The starting design was a 75-residue minibinder that laid two helices against an AAA-type ATPase core domain-containing protein from Populus. All structures and binding effects described here were computed rather than measured, and may be mistaken.

Target sequence: MNAEEYYRNSSKKWKRCYLIYGPPGTGKSSLTAAMANHLKYDIYDLDVSEFDNNPDYLERWLIPGLPSRTVVVVEDIDCTIKPQNQGEKKVKVSDILKQLRLCAGDGQIVVFTTNHIDMLDPELLTPDLMNMHIHMPYCTISAFNQIAFNYFNISHHILFEEIEGLIKKVGVTLAEISGELLKSSDAEVSLQGLIKFLHNKIAEYDKFKA

Starting binder: SRRRRGGASKYLSKKEQKIYAEAMTDVKRYLEATLEKLEEDEDDDEDEEEREERKRQLRRNIEGTQDFIENLRAD

Co-folded model of the target and the binder:
Amino acid sequence: MNAEEYYRNSSKKWKRCYLIYGPPGTGKSSLTAAMANHLKYDIYDLDVSEFDNNPDYLERWLIPGLPSRTVVVVEDIDCTIKPQNQGEKKVKVSDILKQLRLCAGDGQIVVFTTNHIDMLDPELLTPDLMNMHIHMPYCTISAFNQIAFNYFNISHHILFEEIEGLIKKVGVTLAEISGELLKSSDAEVSLQGLIKFLHNKIAEYDKFKA
Amino acid sequence: SRRRRGGASKYLSKKEQKIYAEAMTDVKRYLEATLEKLEEDEDDDEDEEEREERKRQLRRNIEGTQDFIENLRAD
Repeated sequence: MNAEEYYRNSSKKWKRCYLIYGPPGTGKSSLTAAMANHLKYDIYDLDVSEFDNNPDYLERWLIPGLPSRTVVVVEDIDCTIKPQNQGEKKVKVSDILKQLRLCAGDGQIVVFTTNHIDMLDPELLTPDLMNMHIHMPYCTISAFNQIAFNYFNISHHILFEEIEGLIKKVGVTLAEISGELLKSSDAEVSLQGLIKFLHNKIAEYDKFKA
Repeated sequence: SRRRRGGASKYLSKKEQKIYAEAMTDVKRYLEATLEKLEEDEDDDEDEEEREERKRQLRRNIEGTQDFIENLRAD
């Protein structure tokens, strides 16, 4: 049985390699923690800078020692591609991922995060290396309108202009918008609650700017 | 070797985990609506290869998001 046949026959067995991407502060780490906690998996935070002198370290030492029910997390992979210590030694994320996929056969989950998917080596984005992509953006006005339509079956509301203006002023996630709108079945109550949330978030942002 | 013991910590309650599952469902539905609009709008001004790449990326995001939702709600 070749590797492709094995994966097809064992599709839910151990092959979960997620790329979670989006701007800073969109909850990428919290989403990963939510999954691990629900599945009762351990989380191992892999710091690639510790391994730039030994390209076989993951395969020979680290991965054999991890439990099968482990989420291996590599955060900020766009920042870890470059050498941290003056240039002679480099660890490519593609090499790390290839080692993880070769060694991970016991139900392990791998999660990569980046704030800047556009800065990643395109080789990393092939299905062979990172087969599940999760985008966690700041909410756009278009996304807000779709969520409001999905929850309340409305395309227009007097409060939309205010909300849209507030969204332009502060980064807010889809999860935050959804969480506020789910608080009531009454559209006006939920939209007013969202407005209050957005004002509070802007006020917190202005305090840190001062 | 021993660093792995107790390395992971719980950051979210079961209530918060449910909120994330519901939010990711909303994200998935938004992505599906976006893909449907892109398939219906077949705009002549857009490069066909670039348009098809956008559709492929949306499908990958939808699949990954659904798989993650299933893990947030499993057993």

The binder's first helix ran from the target's Ala34 and Leu31 across to Leu174, Ala175 and Ala143. Its second helix set Phe68 among the target's Tyr18, Ile20, Leu31, Met35 and Ile134, and made hydrogen bonds to Tyr18, Tyr21 and His133. Each new design was built from, and compared with, the best design so far.

The first design carried R4Y+R60L. The binder's Arg4 had no lasting partner, while Arg60 lay against the target's His133 and hydrogen-bonded to the Leu125 backbone. According to the prediction, the pair made the binder worse at holding the target. No reliable pose emerged. Leucine cannot make arginine's side-chain hydrogen bond, a possible cause, though neither substitution was tested alone.

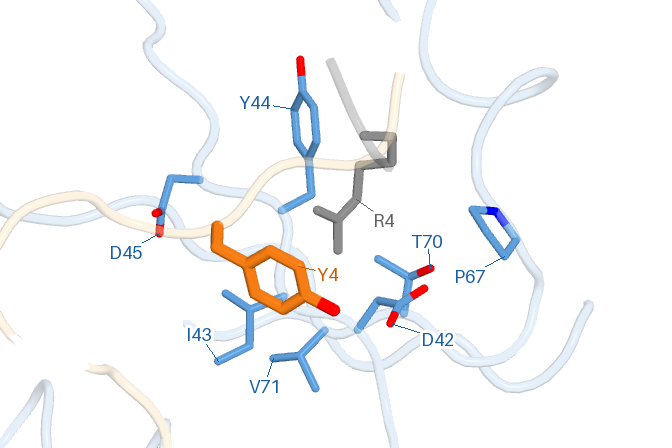
R4Y overlaid on the earlier pose near the target's Ile43, Tyr44 and Asp45, with the old side chain gray, the new one orange and target residues blue. In every panel, a dashed line is a polar contact in that particular model; the description keeps to bonds found in a majority of the models.

R60N+R73Y+A74M changed Arg60 along with Arg73, which grazed the target's His38, and Ala74, whose backbone hydrogen-bonded to that histidine. With these substitutions, the binder was predicted to hold the target less firmly. Its placement was uncertain. Asparagine may be too short to reach the target's Leu125, or the changes near His38 may have been responsible.

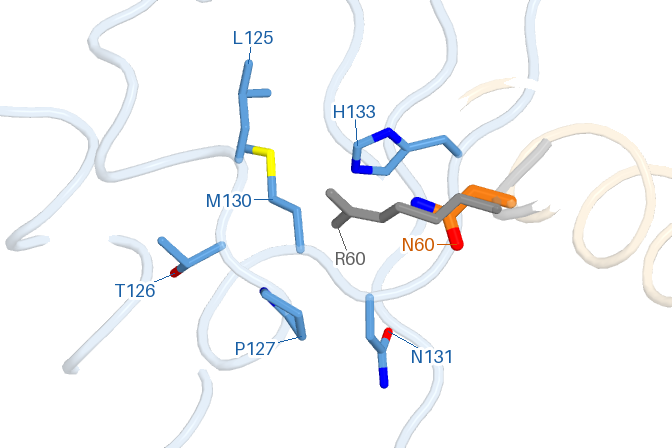
R60N overlaid on the earlier pose beside the target's Leu125, Met130 and His133.

In A23S+R73Q, the binder lost Ala23, which rested on the target's Ala175, and Arg73 at the edge of His38. The combination was a predicted improvement for binding and became the best design so far. Ser23 only brushed the target's Ala175 and Ser178, and Gln73 still just reached His38. These faint contacts explained neither the gain nor which substitution supplied it.

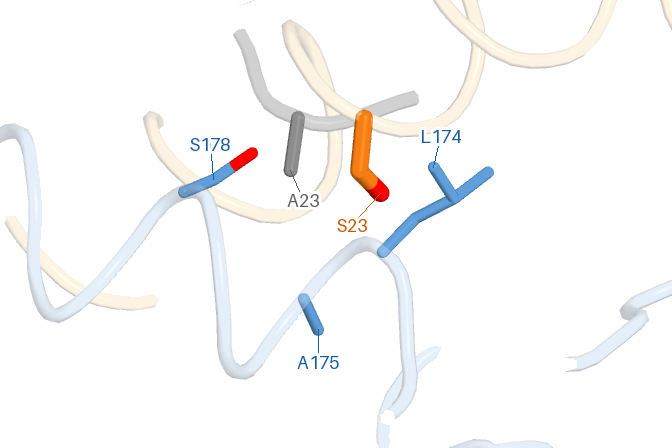
A23S beside the target's Leu174, Ala175 and Ser178.

R2Q+N61P replaced the binder's Arg2, which had no regular contact, and Asn61, which hydrogen-bonded to the target's Tyr21. Compared with the best design so far, it produced much looser predicted binding. The complex could not be modelled reliably. Proline was the likelier culprit, since it removes the polar side chain and tends to disrupt a helix.

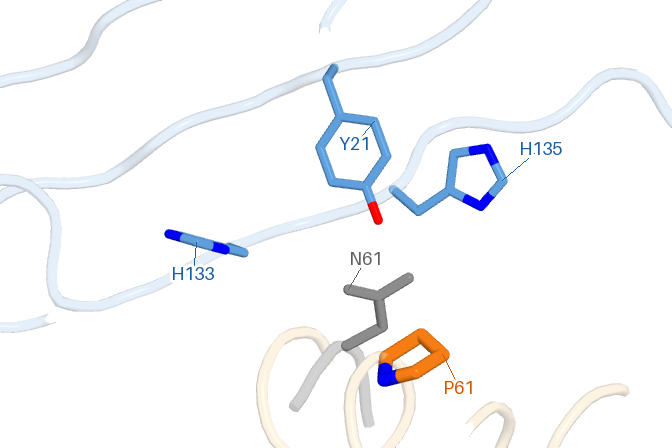
N61P near the target's Tyr21, His133 and His135.

R60S+F68R altered the second helix. Arg60 was by then hydrogen-bonded to the target's His133 and the Leu125 and Met130 backbones, and Phe68 nestled among Tyr18, Leu31, Met35 and Ile134. This binder showed a large loss of predicted affinity and had no dependable pose. Burying a charge in a hydrophobic pocket is usually costly, although shortening residue 60 may also have contributed.

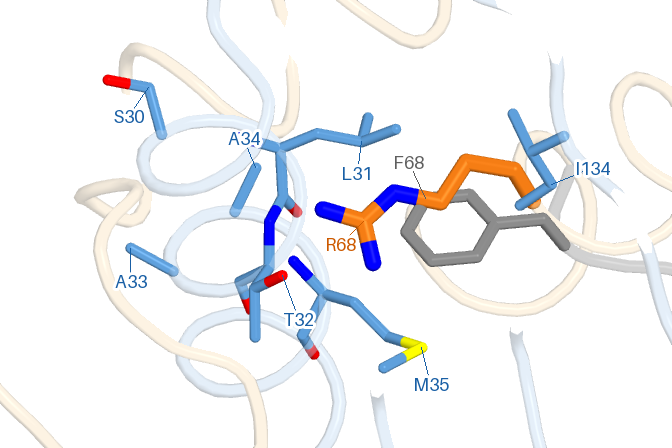
F68R overlaid on the earlier pose among the target's Leu31, Met35 and Ile134.

A8V enlarged a residue in the binder's N-terminal loop that had no persistent contact with the target. The prediction was that it made the binder worse at holding on. Val8 found no partner either, so the contacts did not explain the result.

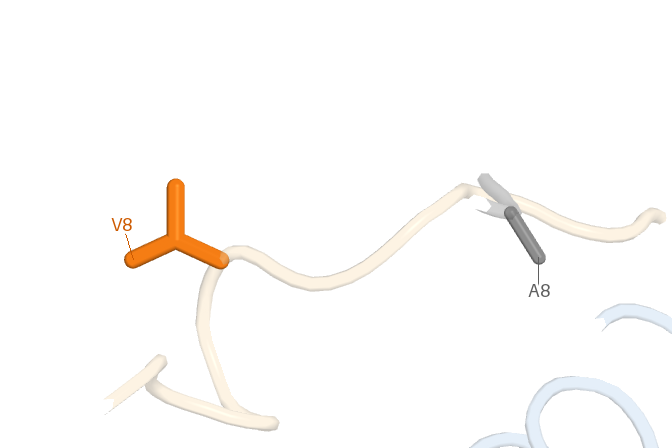
A8V, with the old binder overlaid on the new pose and no target residue near enough to draw.

Q57E put a negative charge where the binder's Gln57 hydrogen-bonded to the target's His133. With it, the binder held the target less firmly in the model. Yet Glu57 bonded to both His133 and Tyr21, and contacts appeared elsewhere, including the binder's Glu22 against the target's Leu182. The cost of drawing a carboxylate out of water may have outweighed these additions.

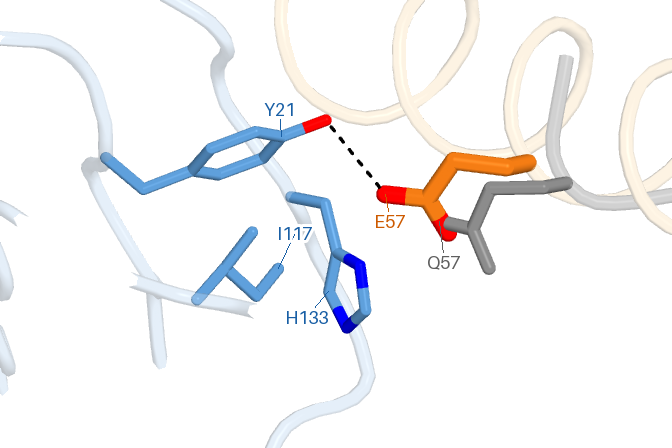
Q57E beside the target's Tyr21 and His133.

S23I+R60H changed the binder's Ser23, in light contact with the target's Ala175 and Ser178, and Arg60, with its bonds around His133. The pair was a major setback for predicted binding. No trustworthy pose was found. Branched isoleucine may have crowded the target's helix, and histidine lacks arginine's reach, but the two effects could not be separated.

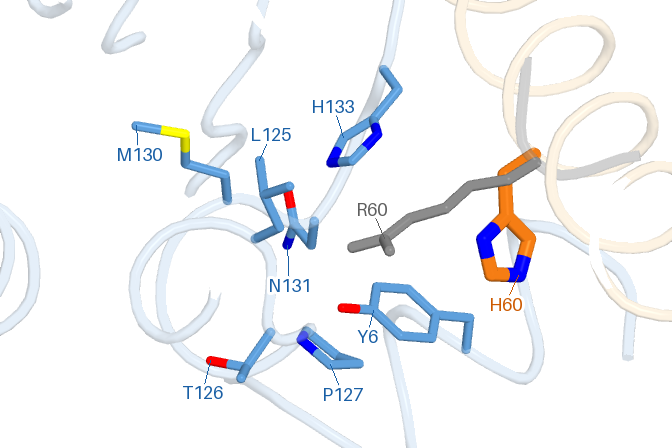
R60H overlaid on the earlier pose near the target's Leu125, Met130 and His133.

Y20L replaced a first-helix tyrosine that lay against the target's Ser30 and Ala34. Relative to the best design so far, it gave far looser computed binding, with no well-defined placement. Since leucine is also hydrophobic, this lone substitution suggested that the site needed the ring's broad, flat shape or its hydroxyl.

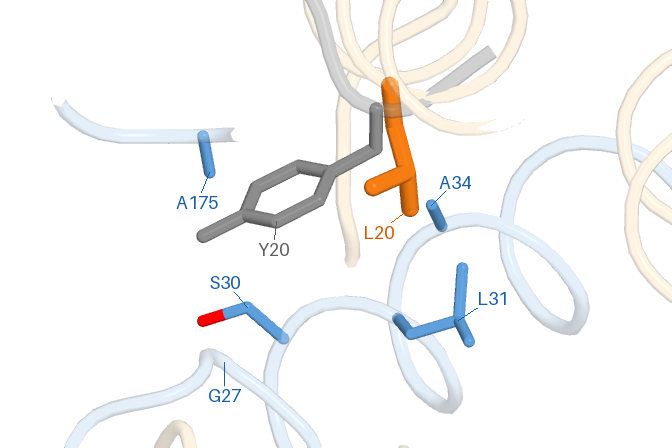
Y20L overlaid on the earlier pose by the target's Ser30, Leu31 and Ala34.

L72E changed a binder leucine that covered the target's Ala34 and Met35 and made a backbone hydrogen bond to His38. The binder carrying it showed a steep fall in predicted affinity and could not be placed with confidence. Glutamate retains the backbone atoms, so the likely problem was a charge on a nonpolar patch.

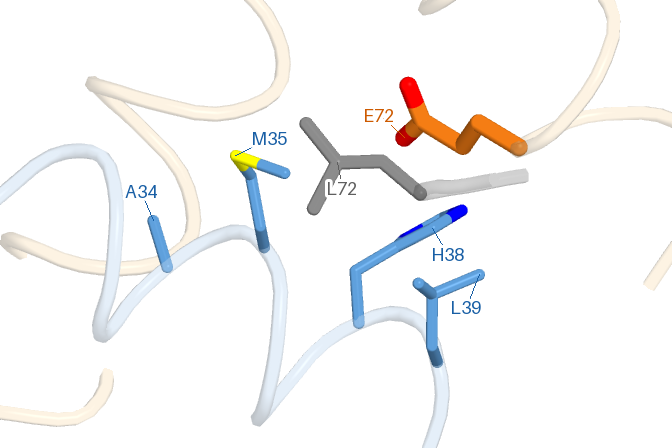
L72E near the target's Ala34, Met35 and His38.

E22L+V27Y+Q57E came next. The binder's Glu22 had skimmed the target's Tyr151 and Leu182, Val27 had skimmed His135 and Leu174, and Gln57 had bonded to His133. According to the prediction, the set made the binder better at holding the target, and it became the best design so far. Leu22 now met the target's Leu182, Tyr27 spanned Pro137 and Leu174, and Glu57 had no consistent partner. The binder's N-terminal loop also settled against the target's Ile43 and Tyr44, while Arg60 lost its bond to Leu125. Fuller nonpolar contact at positions 22 and 27 was a plausible reason, given that Q57E alone had fared worse, but neither was isolated.

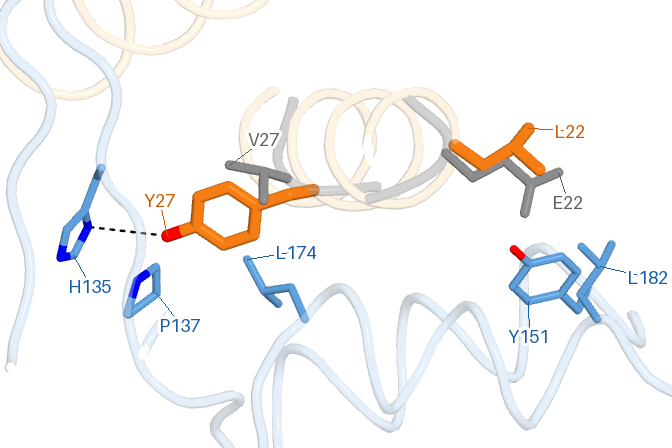
V27Y and E22L with the target's Pro137, Leu174 and Leu182.

L12M+D75I replaced the binder's Leu12, which touched the target's Ala33 and Ala34 and bonded through its backbone to Asn37, and the unengaged Asp75. With these, the binder was expected to hold the target much less firmly. Met12 kept only Ala34, Ile75 found no partner, and the binder's Lys10 lost a hydrogen bond to the target's Ser29. Flexible methionine may have anchored the loop less well, though D75I could have contributed.

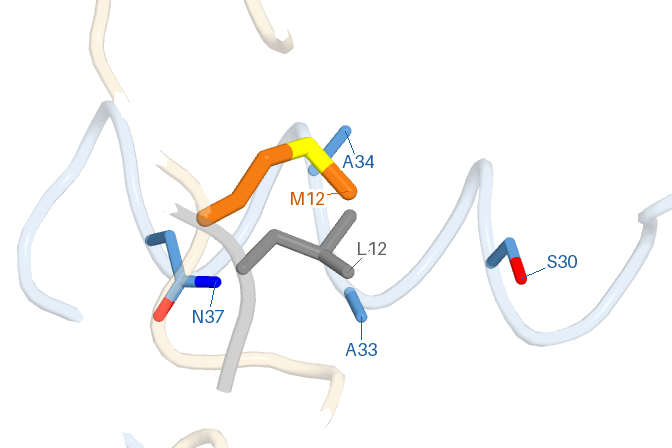
L12M beside the target's Ala33, Ala34 and Asn37.

Y30E removed a binder ring that hydrogen-bonded to the target's Ser142 and lay along Ser142, Ala143 and Gln146. It was a large setback for modelled binding. Glu30 made no lasting contact, and distant links to the target's Ser29, Asn37 and His38 vanished too. The ring had probably helped seat the whole first helix.

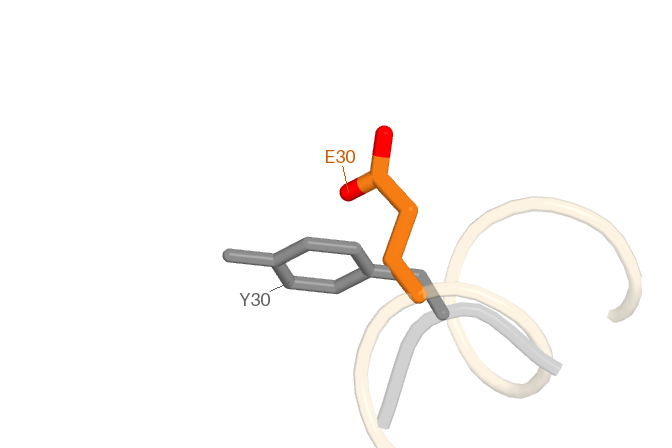
Y30E, with the old binder overlaid on the new pose and no target residue within drawing range.

Y27I+R60N shortened the binder's Tyr27, which covered the target's Pro137 and Leu174, and Arg60, which leaned on His133. Against the best design so far, it produced much weaker predicted binding. Ile27 kept Leu174 but missed Pro137, Asn60 hardly reached His133, and the N-terminal loop lost bonds to the target's Ile43, Asp45 and Glu50. Reduced reach at either position could have been the cause.

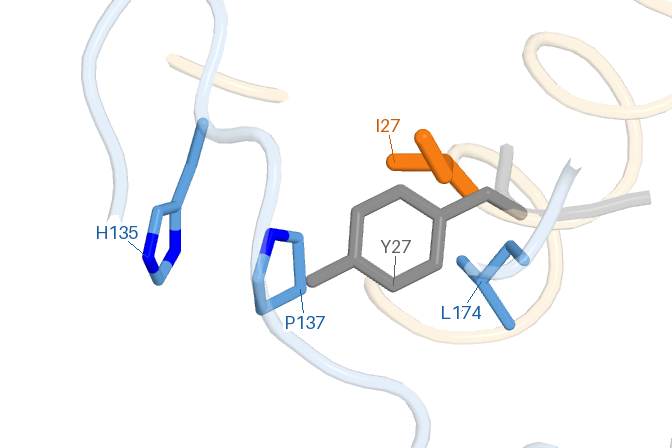
Y27I near the target's His135, Pro137 and Leu174.

S23D+F68S changed the binder's Ser23, now snug against the target's Leu174 and Ala175, and Phe68 in its hydrophobic pocket. This binder showed a large drop in computed affinity and no reliable pose. Serine would leave the pocket largely empty, and aspartate would press a charge against nonpolar side chains, so either might have sufficed.

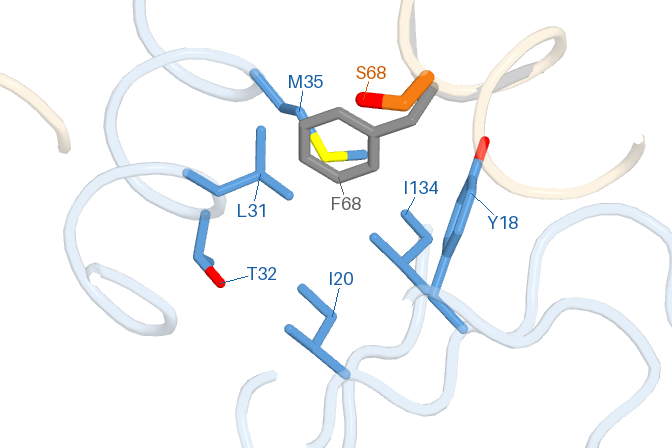
F68S among the target's Tyr18, Leu31, Met35 and Ile134.

S23A took the hydroxyl off the same binder serine facing the target's Leu174 and Ala175. By the prediction, it made the binder better at holding the target, and it became the best design so far. Ala23 kept both contacts. In the loop, the binder's Arg5 gained the target's Asp45, while Ser1 and Arg4 lost contacts. Alanine favors helices and probably suited this close, nonpolar spot. The result hinted that R73Q had driven the earlier A23S+R73Q gain, although the surrounding sequence had since changed.

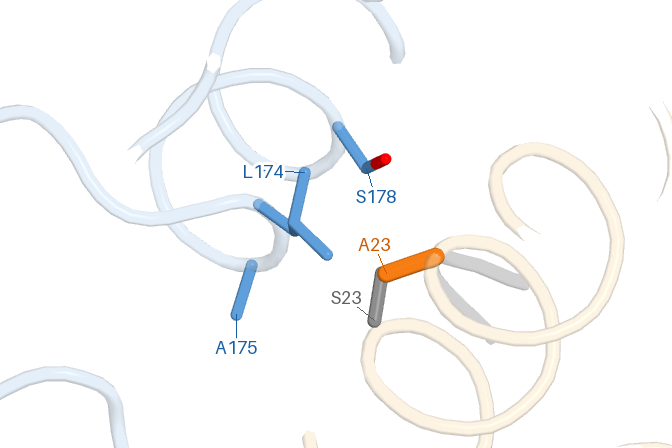
S23A facing the target's Leu174, Ala175 and Ser178.

Y30S+D67I replaced the binder's Tyr30, along the target's Ser142, Ala143 and Gln146, and Asp67, which hydrogen-bonded to Tyr18 and touched Met132. With both, the binder was predicted to hold the target far less firmly, and its position was unresolved. Losing the ring again fitted the Y30E result, but isoleucine also could not keep aspartate's hydrogen bond.

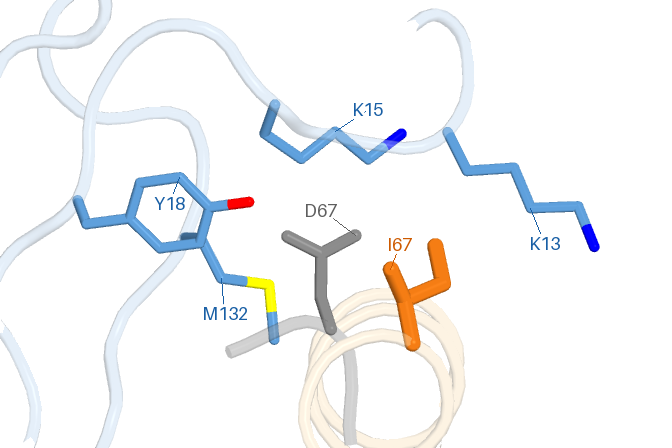
D67I near the target's Tyr18 and Met132.

K10N+G64L+Q73K changed the binder's Lys10, against the target's Ala33, Gly64, just touching Tyr18 and the Met132 to Ile134 strand, and Gln73, at the fringe of His38. The trio was a severe setback for predicted binding, leaving no credible pose. Leucine may not have fitted where glycine let the helix approach the strand, though the other substitutions could not be excluded.

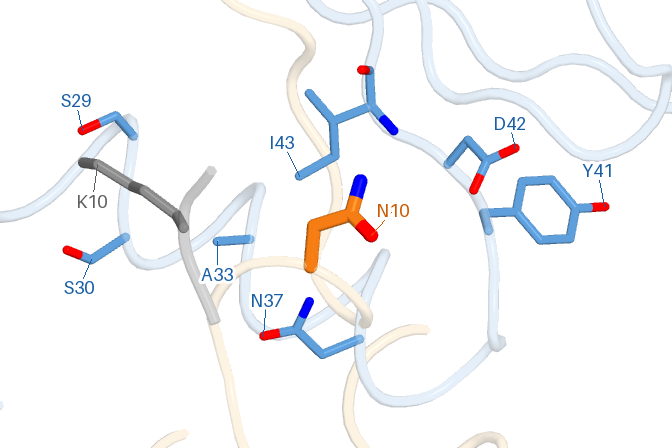
K10N overlaid on the earlier pose near the target's Ser29, Ala33 and Asn37.

The best design overall was the one produced by S23A. It differed from the start by E22L+V27Y+Q57E+R73Q, had a confidently modelled interface, and was predicted to bind far better.

Final binder: SRRRRGGASKYLSKKEQKIYALAMTDYKRYLEATLEKLEEDEDDDEDEEEREERKRELRRNIEGTQDFIENLQAD

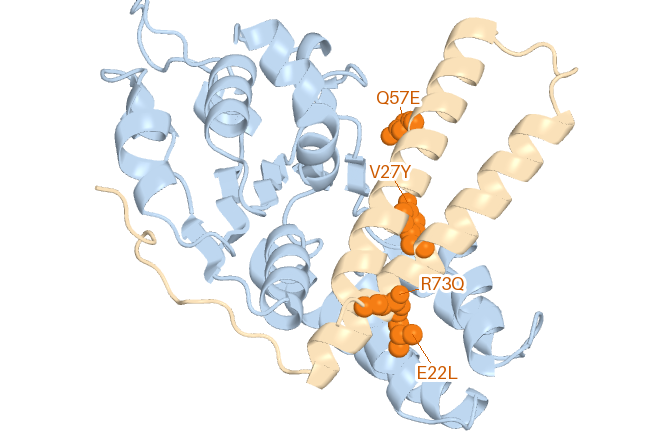
The final complex, with the target pale blue, the binder pale orange and side chains that differ from the start as orange spheres.

On the binder's first helix, the predictions favored tyrosine at position 20, over the target's Ser30, Leu31 and Ala34, and at position 30, along Ser142, Ala143 and Gln146. They preferred a small alanine at 23, facing the target's Leu174 and Ala175. On the second helix they favored leucine at 72, over the target's Ala34 and Met35. Each of these had support from a single substitution.

Evidence from combined substitutions was less direct. It favored the binder's Leu22 against the target's Leu182, Tyr27 across Pro137 and Leu174, and Phe68 filling the pocket between Tyr18, Leu31, Met35 and Ile134. It also supported keeping the binder's Leu12 in the loop, a long Arg60, room at Gly64, and hydrogen-bonding side chains at Asn61 and Asp67 for the target's Tyr21 and Tyr18. The predictions argued against charges on the nonpolar patches, smaller replacements for the aromatic rings, bulk at positions 23 and 64, and proline within the second helix.